Reshaping a minibinder against an archaeal SWIM-type domain-containing protein

Our starting design is a helical minibinder of 77 residues that lays its long third helix across the target, with its second helix touching one edge. The target is a SWIM-type domain-containing protein from a Thermoprotei archaeon, or possibly one domain of it.

Target sequence: MIPYSFSSKILLYSPNVLYLEVMSKEALDSRYTHKVLEKAEKLISEGRVYQVSKILFYIIGFHGKYFVNVEEGKFKCTCKGYKRRGLCSHIVAVLLLMSREDYKRKLDEAMKKRLELNLEYIRRGAIPR

Starting binder sequence: NEILKREIKNVLPLAKNDEDAMERLKELARRVEESNLSKREKKRLKYEISRLYIIVLFRAAGRKMEEEKLRELKQQQ

The two are predicted to dock like this:
């Protein structure tokens, strides 16, 4: 099969090329991707990502709470950034966890620390964060 | 400057696999930060490295999901 123009389809020749082709050009802008990556690393380091099921992640953001759904190579998020651009820090955080064992270990440690802090808040009668 | 730009462009073609690509991009980010390049040029290169890194993350995730689907199909047979 010869695709029309040989444009972005050829540049991203991989099993999930079609997924990347549906993301907006603005979503793959290098400034935006840098910001999104930084935020994703912060979400992980602060223990804010929880896997609810094989296909569903719950994320405690800095100003809201979000779900990331992963089905058949398609990532979706309930946040406005994803709806506007087709990519967000929440999706990238899930990508990091799926792709790298060092991030899984980092998250596990961060989640333990966050749980300890929340348990201490509850013991003192404070609202967990 | 010209050497770092060339190495960045060659990550995807020359990497052995997605893990190698990610490690190459991490090392290049460190080398860019430690270089004598201007602040503007460092920022430009780091942004391109980040873009490539996300592309590699999608490739790696897609590959793992495909591998899992194949394992499920073999169990059904």

In the middle of the interface, binder Ile54, Leu57 and Phe58 meet a hydrophobic surface that includes target Phe75, Leu87, Leu95 and Leu96. Binder Ser50 hydrogen-bonds to target His34, while binder Met22, Glu23 and Lys26 gather around target Arg100. All structures and outcomes here are computed, and only experiments could confirm them.

We begin with the binder substitutions Y47R and F58M, and predicted affinity falls. Arg47 keeps the tyrosine's contacts but brings a positive charge near target Arg31. Met58 gives up target Phe75 and Leu95 for Tyr19 and Met23 as the binder shifts. Either repulsion or the rearranged packing could be responsible.

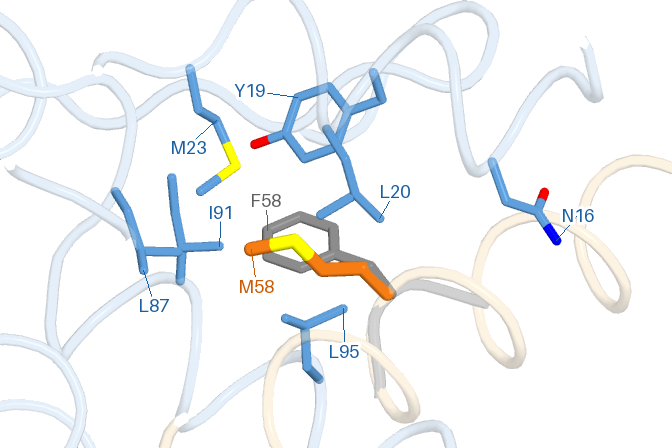
F58M is shown with the old side chain gray, the new one orange, and target residues, including Tyr19, Leu20 and Met23, blue. These views use one predicted model apiece and draw its polar contacts as dashes; only those that persist from model to model count as bonds in the text.

The next candidate combines Y47R and F58M with I3E and A61V, and it comes out ahead of the start in the prediction. Where Ala61 reaches only target Met98, Val61 also reaches Leu95 and Ser99, and Met58 now retains target Leu95. Binder Glu3 has no lasting target contact, so the valine's fuller packing is the likelier explanation. All four substitutions carry forward.

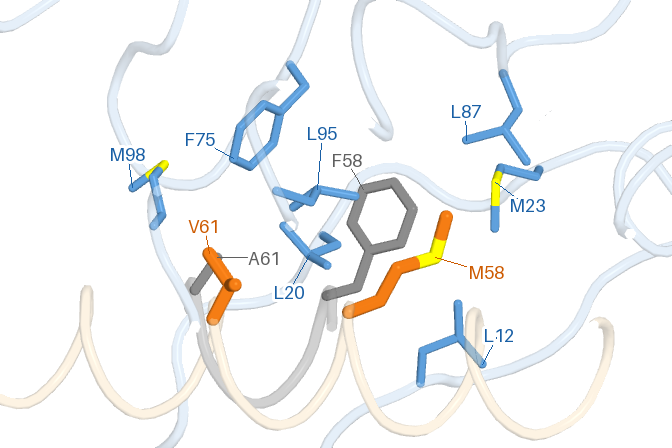
F58M and A61V appear among target Leu20, Met23, Leu95 and Met98.

Adding K46L and E66M is computed to be unfavorable. Binder position 46 only grazes target His34 with either side chain. Met66 settles against target Pro15, where the glutamate merely brushes Asn16, and the binder moves. These contacts do not explain the decline.

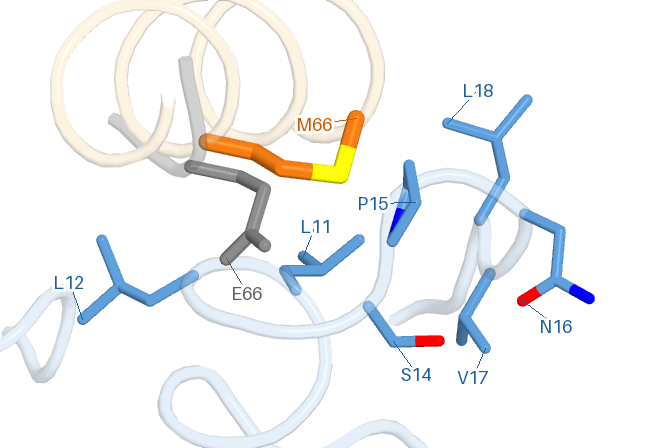
E66M is drawn beside target Ser14, Pro15 and Asn16.

With E23D and M58R, the modelled interaction gets stronger. Asp23 keeps the salt bridge to target Arg100, while binder Lys26 leaves that like charge and pairs with target Glu41. Arg58 trades target Leu20, Met23 and Leu87 for Tyr19 and Phe75, keeps Leu95, and hydrogen-bonds to the backbone of target Gly73. Arginine's hydrocarbon stem and polar tip may suit this mixed site, though either substitution could supply the gain. This becomes the best design so far.

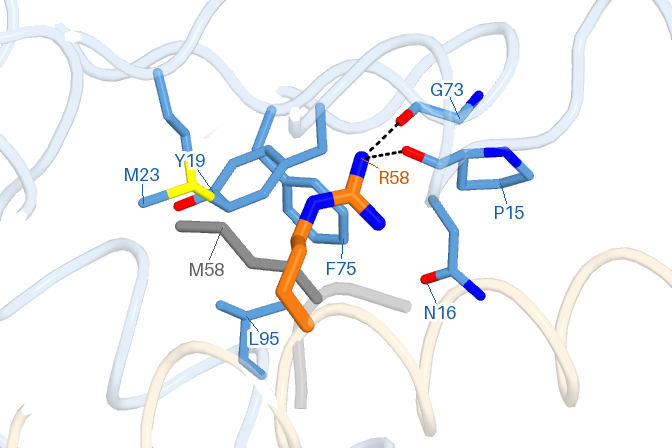
M58R is shown with target Tyr19, Gly73, Phe75 and Leu95.

L57S with R58V makes predicted affinity fall sharply. Leu57 rests on target Leu95 and Leu96, whereas the small, polar serine only skims Tyr19 and Met23. Val58 loses the backbone hydrogen bond, and the binder adopts a different pose, perhaps for want of a hydrophobic anchor.

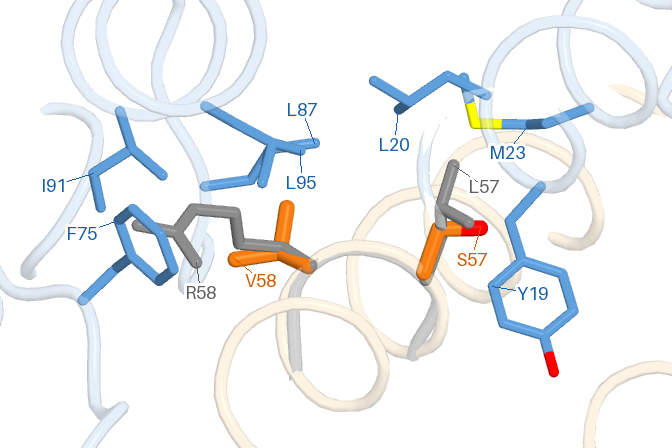
L57S and R58V appear near target Phe75, Ile91 and Leu95, with the old binder laid onto the new pose.

A candidate carrying M22D, K46T, R51D and L70Q is far inferior by the score. Its new contacts look attractive: Asp22 forms a salt bridge with target Arg100, Thr46 meets target His34, and Asp51 hydrogen-bonds to target Ser30. But position 51 leaves target Leu28, position 70 leaves target Ile10, and binder Lys26 parts from target Glu41. A hydrogen bond from binder Tyr53 to target Tyr103 also goes. The losses apparently outweigh the gains.

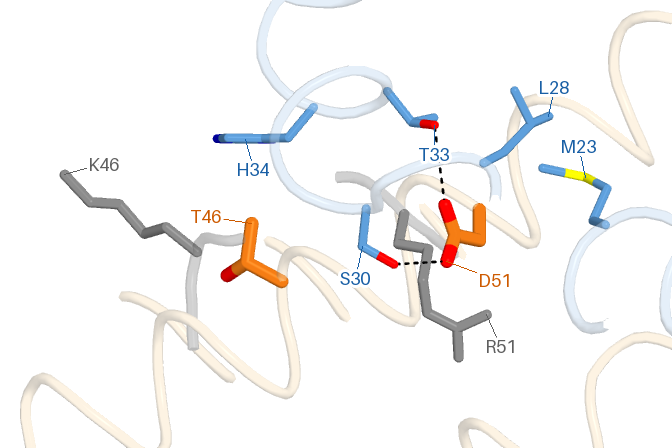
R51D and K46T are drawn with target Leu28, Ser30 and His34.

R58Y with G62K leaves predicted affinity about level. Tyr58 lies against target Tyr19, Val22, Met23 and Leu95, without the arginine's bond to target Gly73. Lys62 now supplies that bond from a previously idle position, which may compensate. Neither substitution is kept.

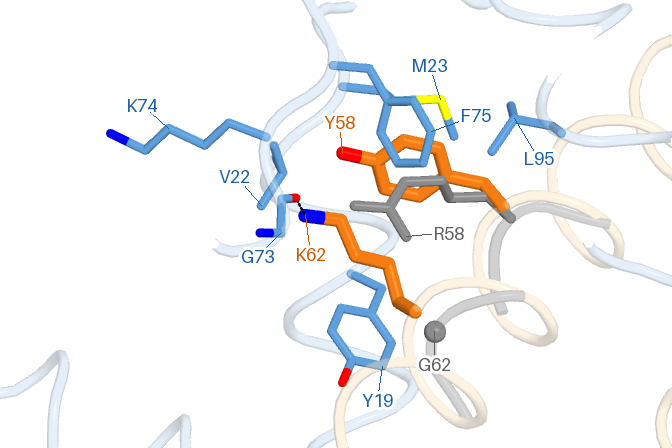
R58Y and G62K are shown near target Tyr19, Met23 and Gly73.

K69M and L73E together make no appreciable difference to the prediction. Neither binder position holds a steady target contact before or after, which probably explains why their charges can change so freely. The best design so far stands.

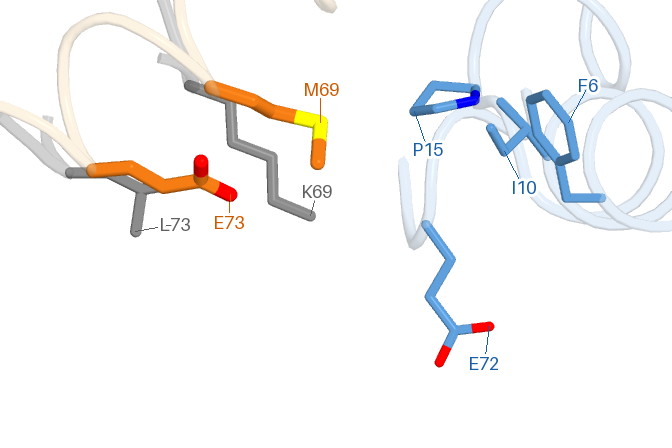
K69M and L73E appear with target Ile10, Pro15 and Glu72.

For R51K with L73F, the computed result is a tie, and neither is adopted. Lys51 keeps the positive charge and the contact with target Leu28, though it lets go of Ser30. Phe73 stays off the target, as the leucine does.

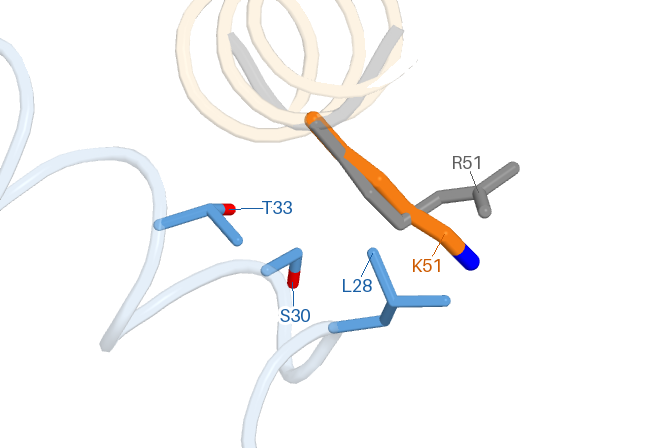
R51K is drawn beside target Leu28, Ser30 and Thr33.

When M22N is paired with K69M, the modelled interaction gets much weaker. Met22 lies against target Arg100, and the shorter, polar asparagine loses that contact. The links from binder Lys26 and Tyr53 to target Glu41 and Tyr103 go too. Since K69M makes no contact and is tolerated alongside L73E, M22N is the probable cause.

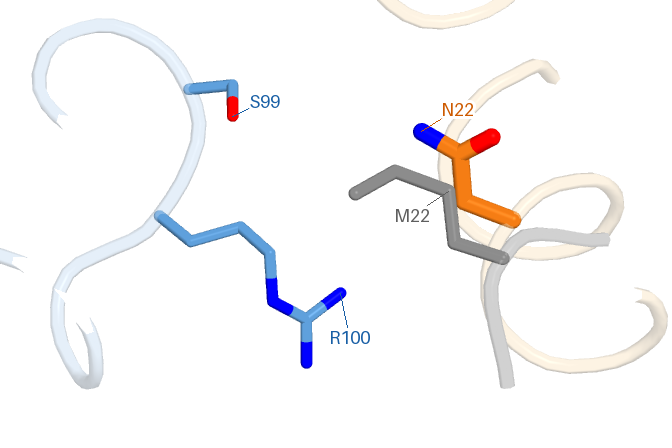
M22N is shown next to target Ser99 and Arg100.

R47K with Y53V comes out far behind in the prediction. Lys47 reproduces the arginine's contacts, including its closeness to target Arg31. Val53 still touches target Leu37 but has no hydroxyl to offer target Tyr103, and binder Met22 and Lys26 lose their partners. The tyrosine looks like the greater loss.

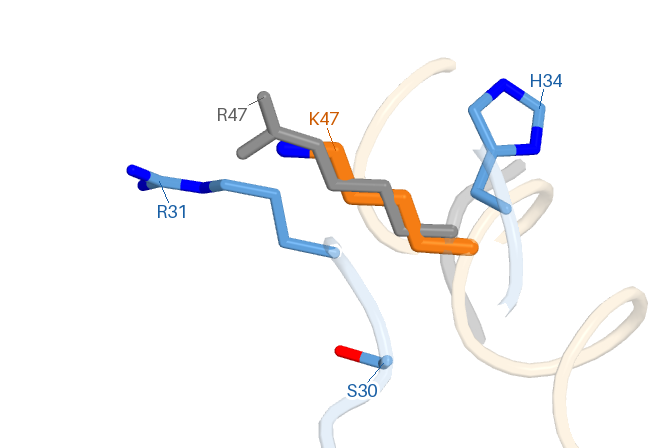
R47K appears with target Ser30, Arg31 and His34.

With R58V and L73M, the modelled interaction stays about as strong, and neither substitution carries forward. Val58 rests on target Leu20, giving up the arginine's packing and its bond to target Gly73. As the binder shifts, its Arg51 and Ile54 leave target Leu28 and Leu87, while its Met65 reaches target Leu18 and its Glu66 hydrogen-bonds to target Ser14, which may balance the losses. Because valine is tolerated here, L57S looks like the main cause of the sharp fall in the earlier candidate with R58V.

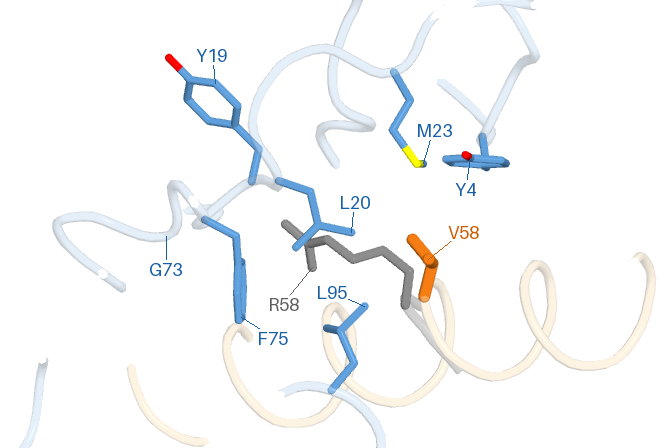
R58V is shown among target Tyr19, Leu20, Gly73 and Phe75.

Next come E48M, Y53R, V61I and L73F, a combination computed to be strongly unfavorable. Arg53 preserves the tyrosine's contacts and pairs with target Glu41, possibly displacing binder Lys26, which loses that bridge. Ile61 adds target Phe75, while Met48 and Phe73 make no stable contact. The binder shifts, and its Arg51 leaves target Leu28 and Ser30, so local gains may be costing contacts elsewhere.

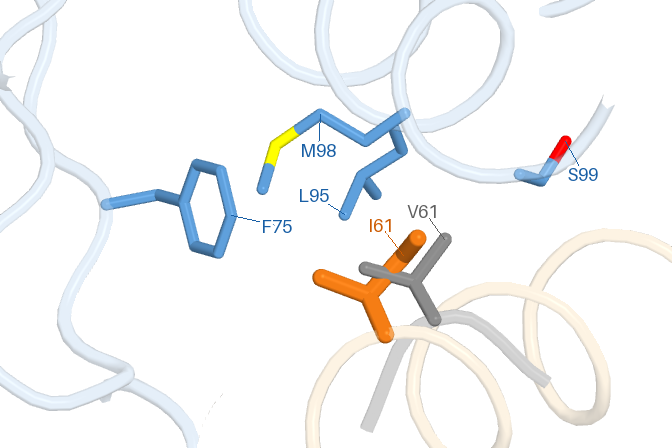
V61I is drawn among target Phe75, Leu95, Met98 and Ser99.

Y53E, K69A, L70A and K74A bring a steep fall in predicted affinity. Glu53 stays on target Leu37 but loses the bond to Tyr103, and its charge may sit poorly near target Glu41. Ala70 no longer reaches target Ile10, and binder Arg58 loses target Gly73 and Phe75. The two replaced lysines have no steady contacts to lose.

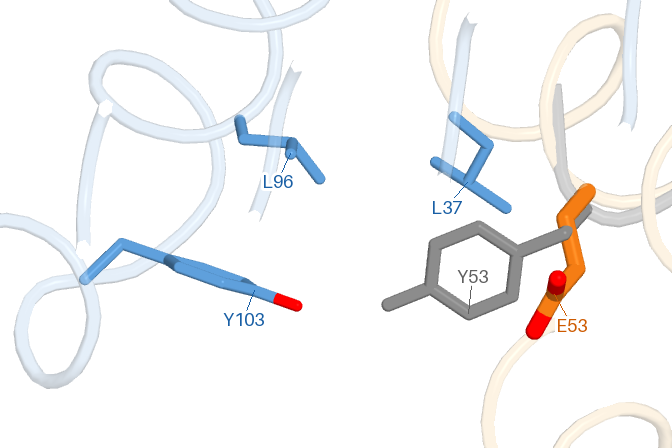
Y53E is shown with target Leu37, Leu96 and Tyr103.

With K26L, R47K, S50D and R59Q, the candidate is greatly inferior by the score. Leu26 cannot form the salt bridge to target Glu41. Asp50 keeps the bond to target His34 and reaches Leu37, while binder Tyr53 loses both target Leu37 and Tyr103. Lys47 escapes target Arg31 and Gln59 makes only glancing contacts, apparently too little to compensate.

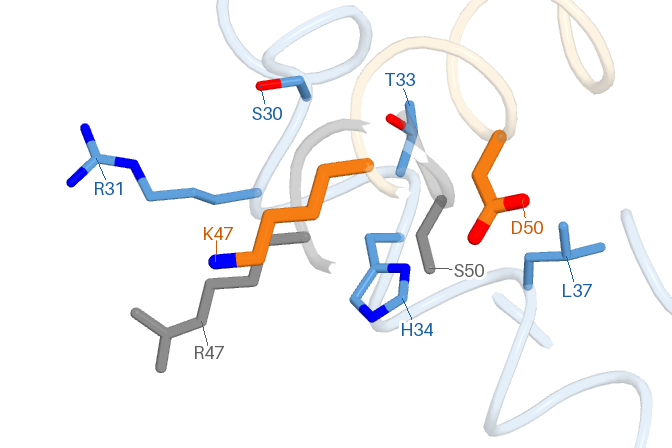
R47K and S50D appear near target Ser30, His34 and Leu37.

R58Y, K64E, E66D and L70S together weaken the modelled interaction greatly. Tyr58 loses the bond to target Gly73, this time with no binder Lys62 to replace it. Glu64 drops light contacts with target Met98 and Ser99, Ser70 leaves target Ile10, and Asp66 exchanges target Pro15 for a hydrogen bond to Ser14. We cannot separate these effects.

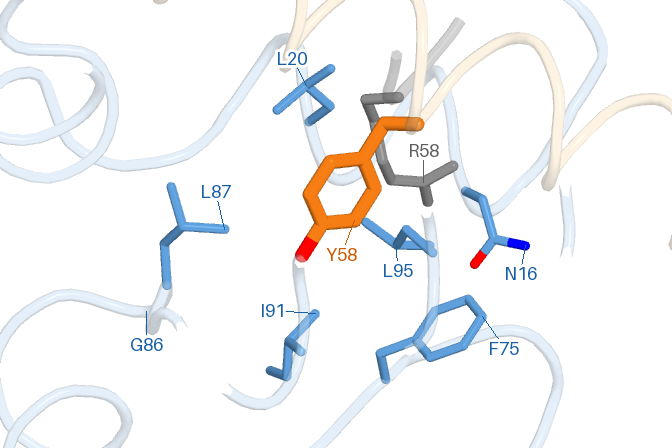
R58Y is drawn with target Leu20, Leu87 and Leu95.

The pair V61M and E66W is computed to be highly unfavorable. Met61 touches the same residues as the valine, while Trp66 moves from target Pro15 to Ile10. The added bulk may push the helix out of place, since binder Tyr53 and Arg58 both lose their hydrogen bonds.

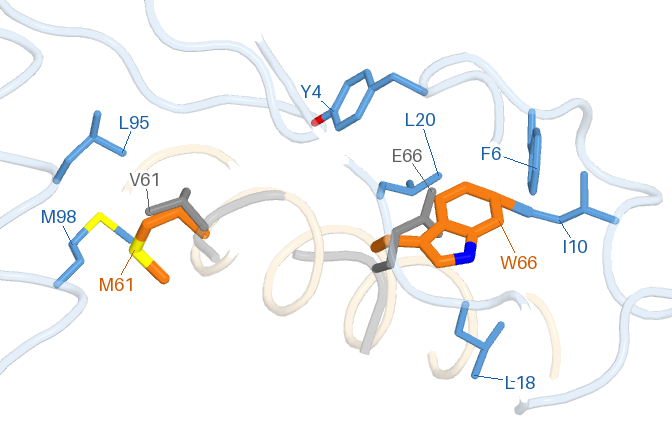
V61M and E66W are shown near target Ile10, Leu95 and Met98, with the old binder laid onto the new pose.

D23E, R51L, I54L and G62A come out behind in the prediction. Glu23 keeps the bridge to target Arg100, and Ala62 just brushes target Leu18. Leu51 gives up target Leu28 and Ser30, and Leu54 holds target Thr33 but loses Leu87. That thinner packing, with no firm new contact to offset it, plausibly accounts for the decline.

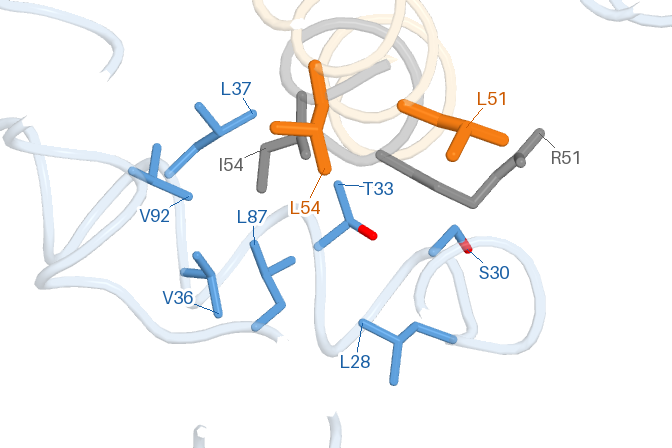
I54L and R51L appear with target Leu28, Thr33 and Leu87.

The best design overall is therefore the one reached with E23D and M58R. Relative to the start it carries I3E, E23D, Y47R, F58R and A61V. It comes out far ahead in the prediction, with a confidently modelled interface.

Final binder sequence: NEELKREIKNVLPLAKNDEDAMDRLKELARRVEESNLSKREKKRLKREISRLYIIVLRRAVGRKMEEEKLRELKQQQ

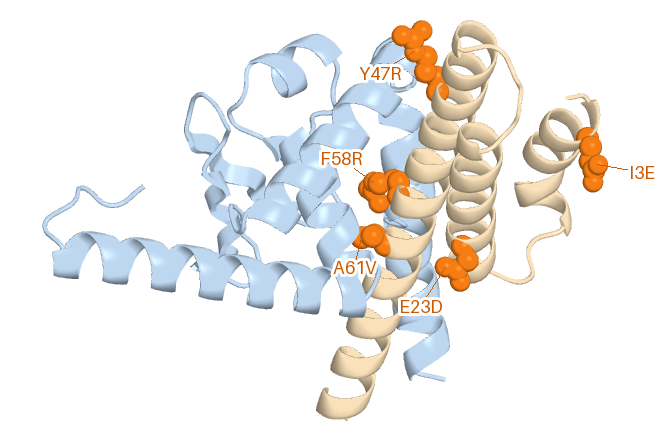
The whole complex shows the target in pale blue and the binder in pale orange, with side chains that differ from the start as orange spheres.

So what does this target want? The predictions favor a hydrophobic stripe on the binder's third helix: Ile54 against target Thr33 and Leu87, Leu57 against target Leu95 and Leu96, and Val61 and Met65 around target Met98. Binder position 58 is more adaptable. Arginine offers both packing and a backbone hydrogen bond, but tyrosine and valine each hold level in one combination.

Around that stripe, the predictions favor binder Met22 and an acidic residue 23 at target Arg100, Lys26 paired with target Glu41, Ser50 at target His34, Tyr53 between target Leu37 and Tyr103, a long basic residue 51 on target Leu28, and Leu70 on target Ile10. Although substitutions are always tested in groups, the results argue against small polar residues at binder positions 22 and 57, replacing Tyr53, and adding bulk at 61 and 66. Above all, they disfavor new contacts that come at the expense of the bonds made by binder Lys26 and Tyr53.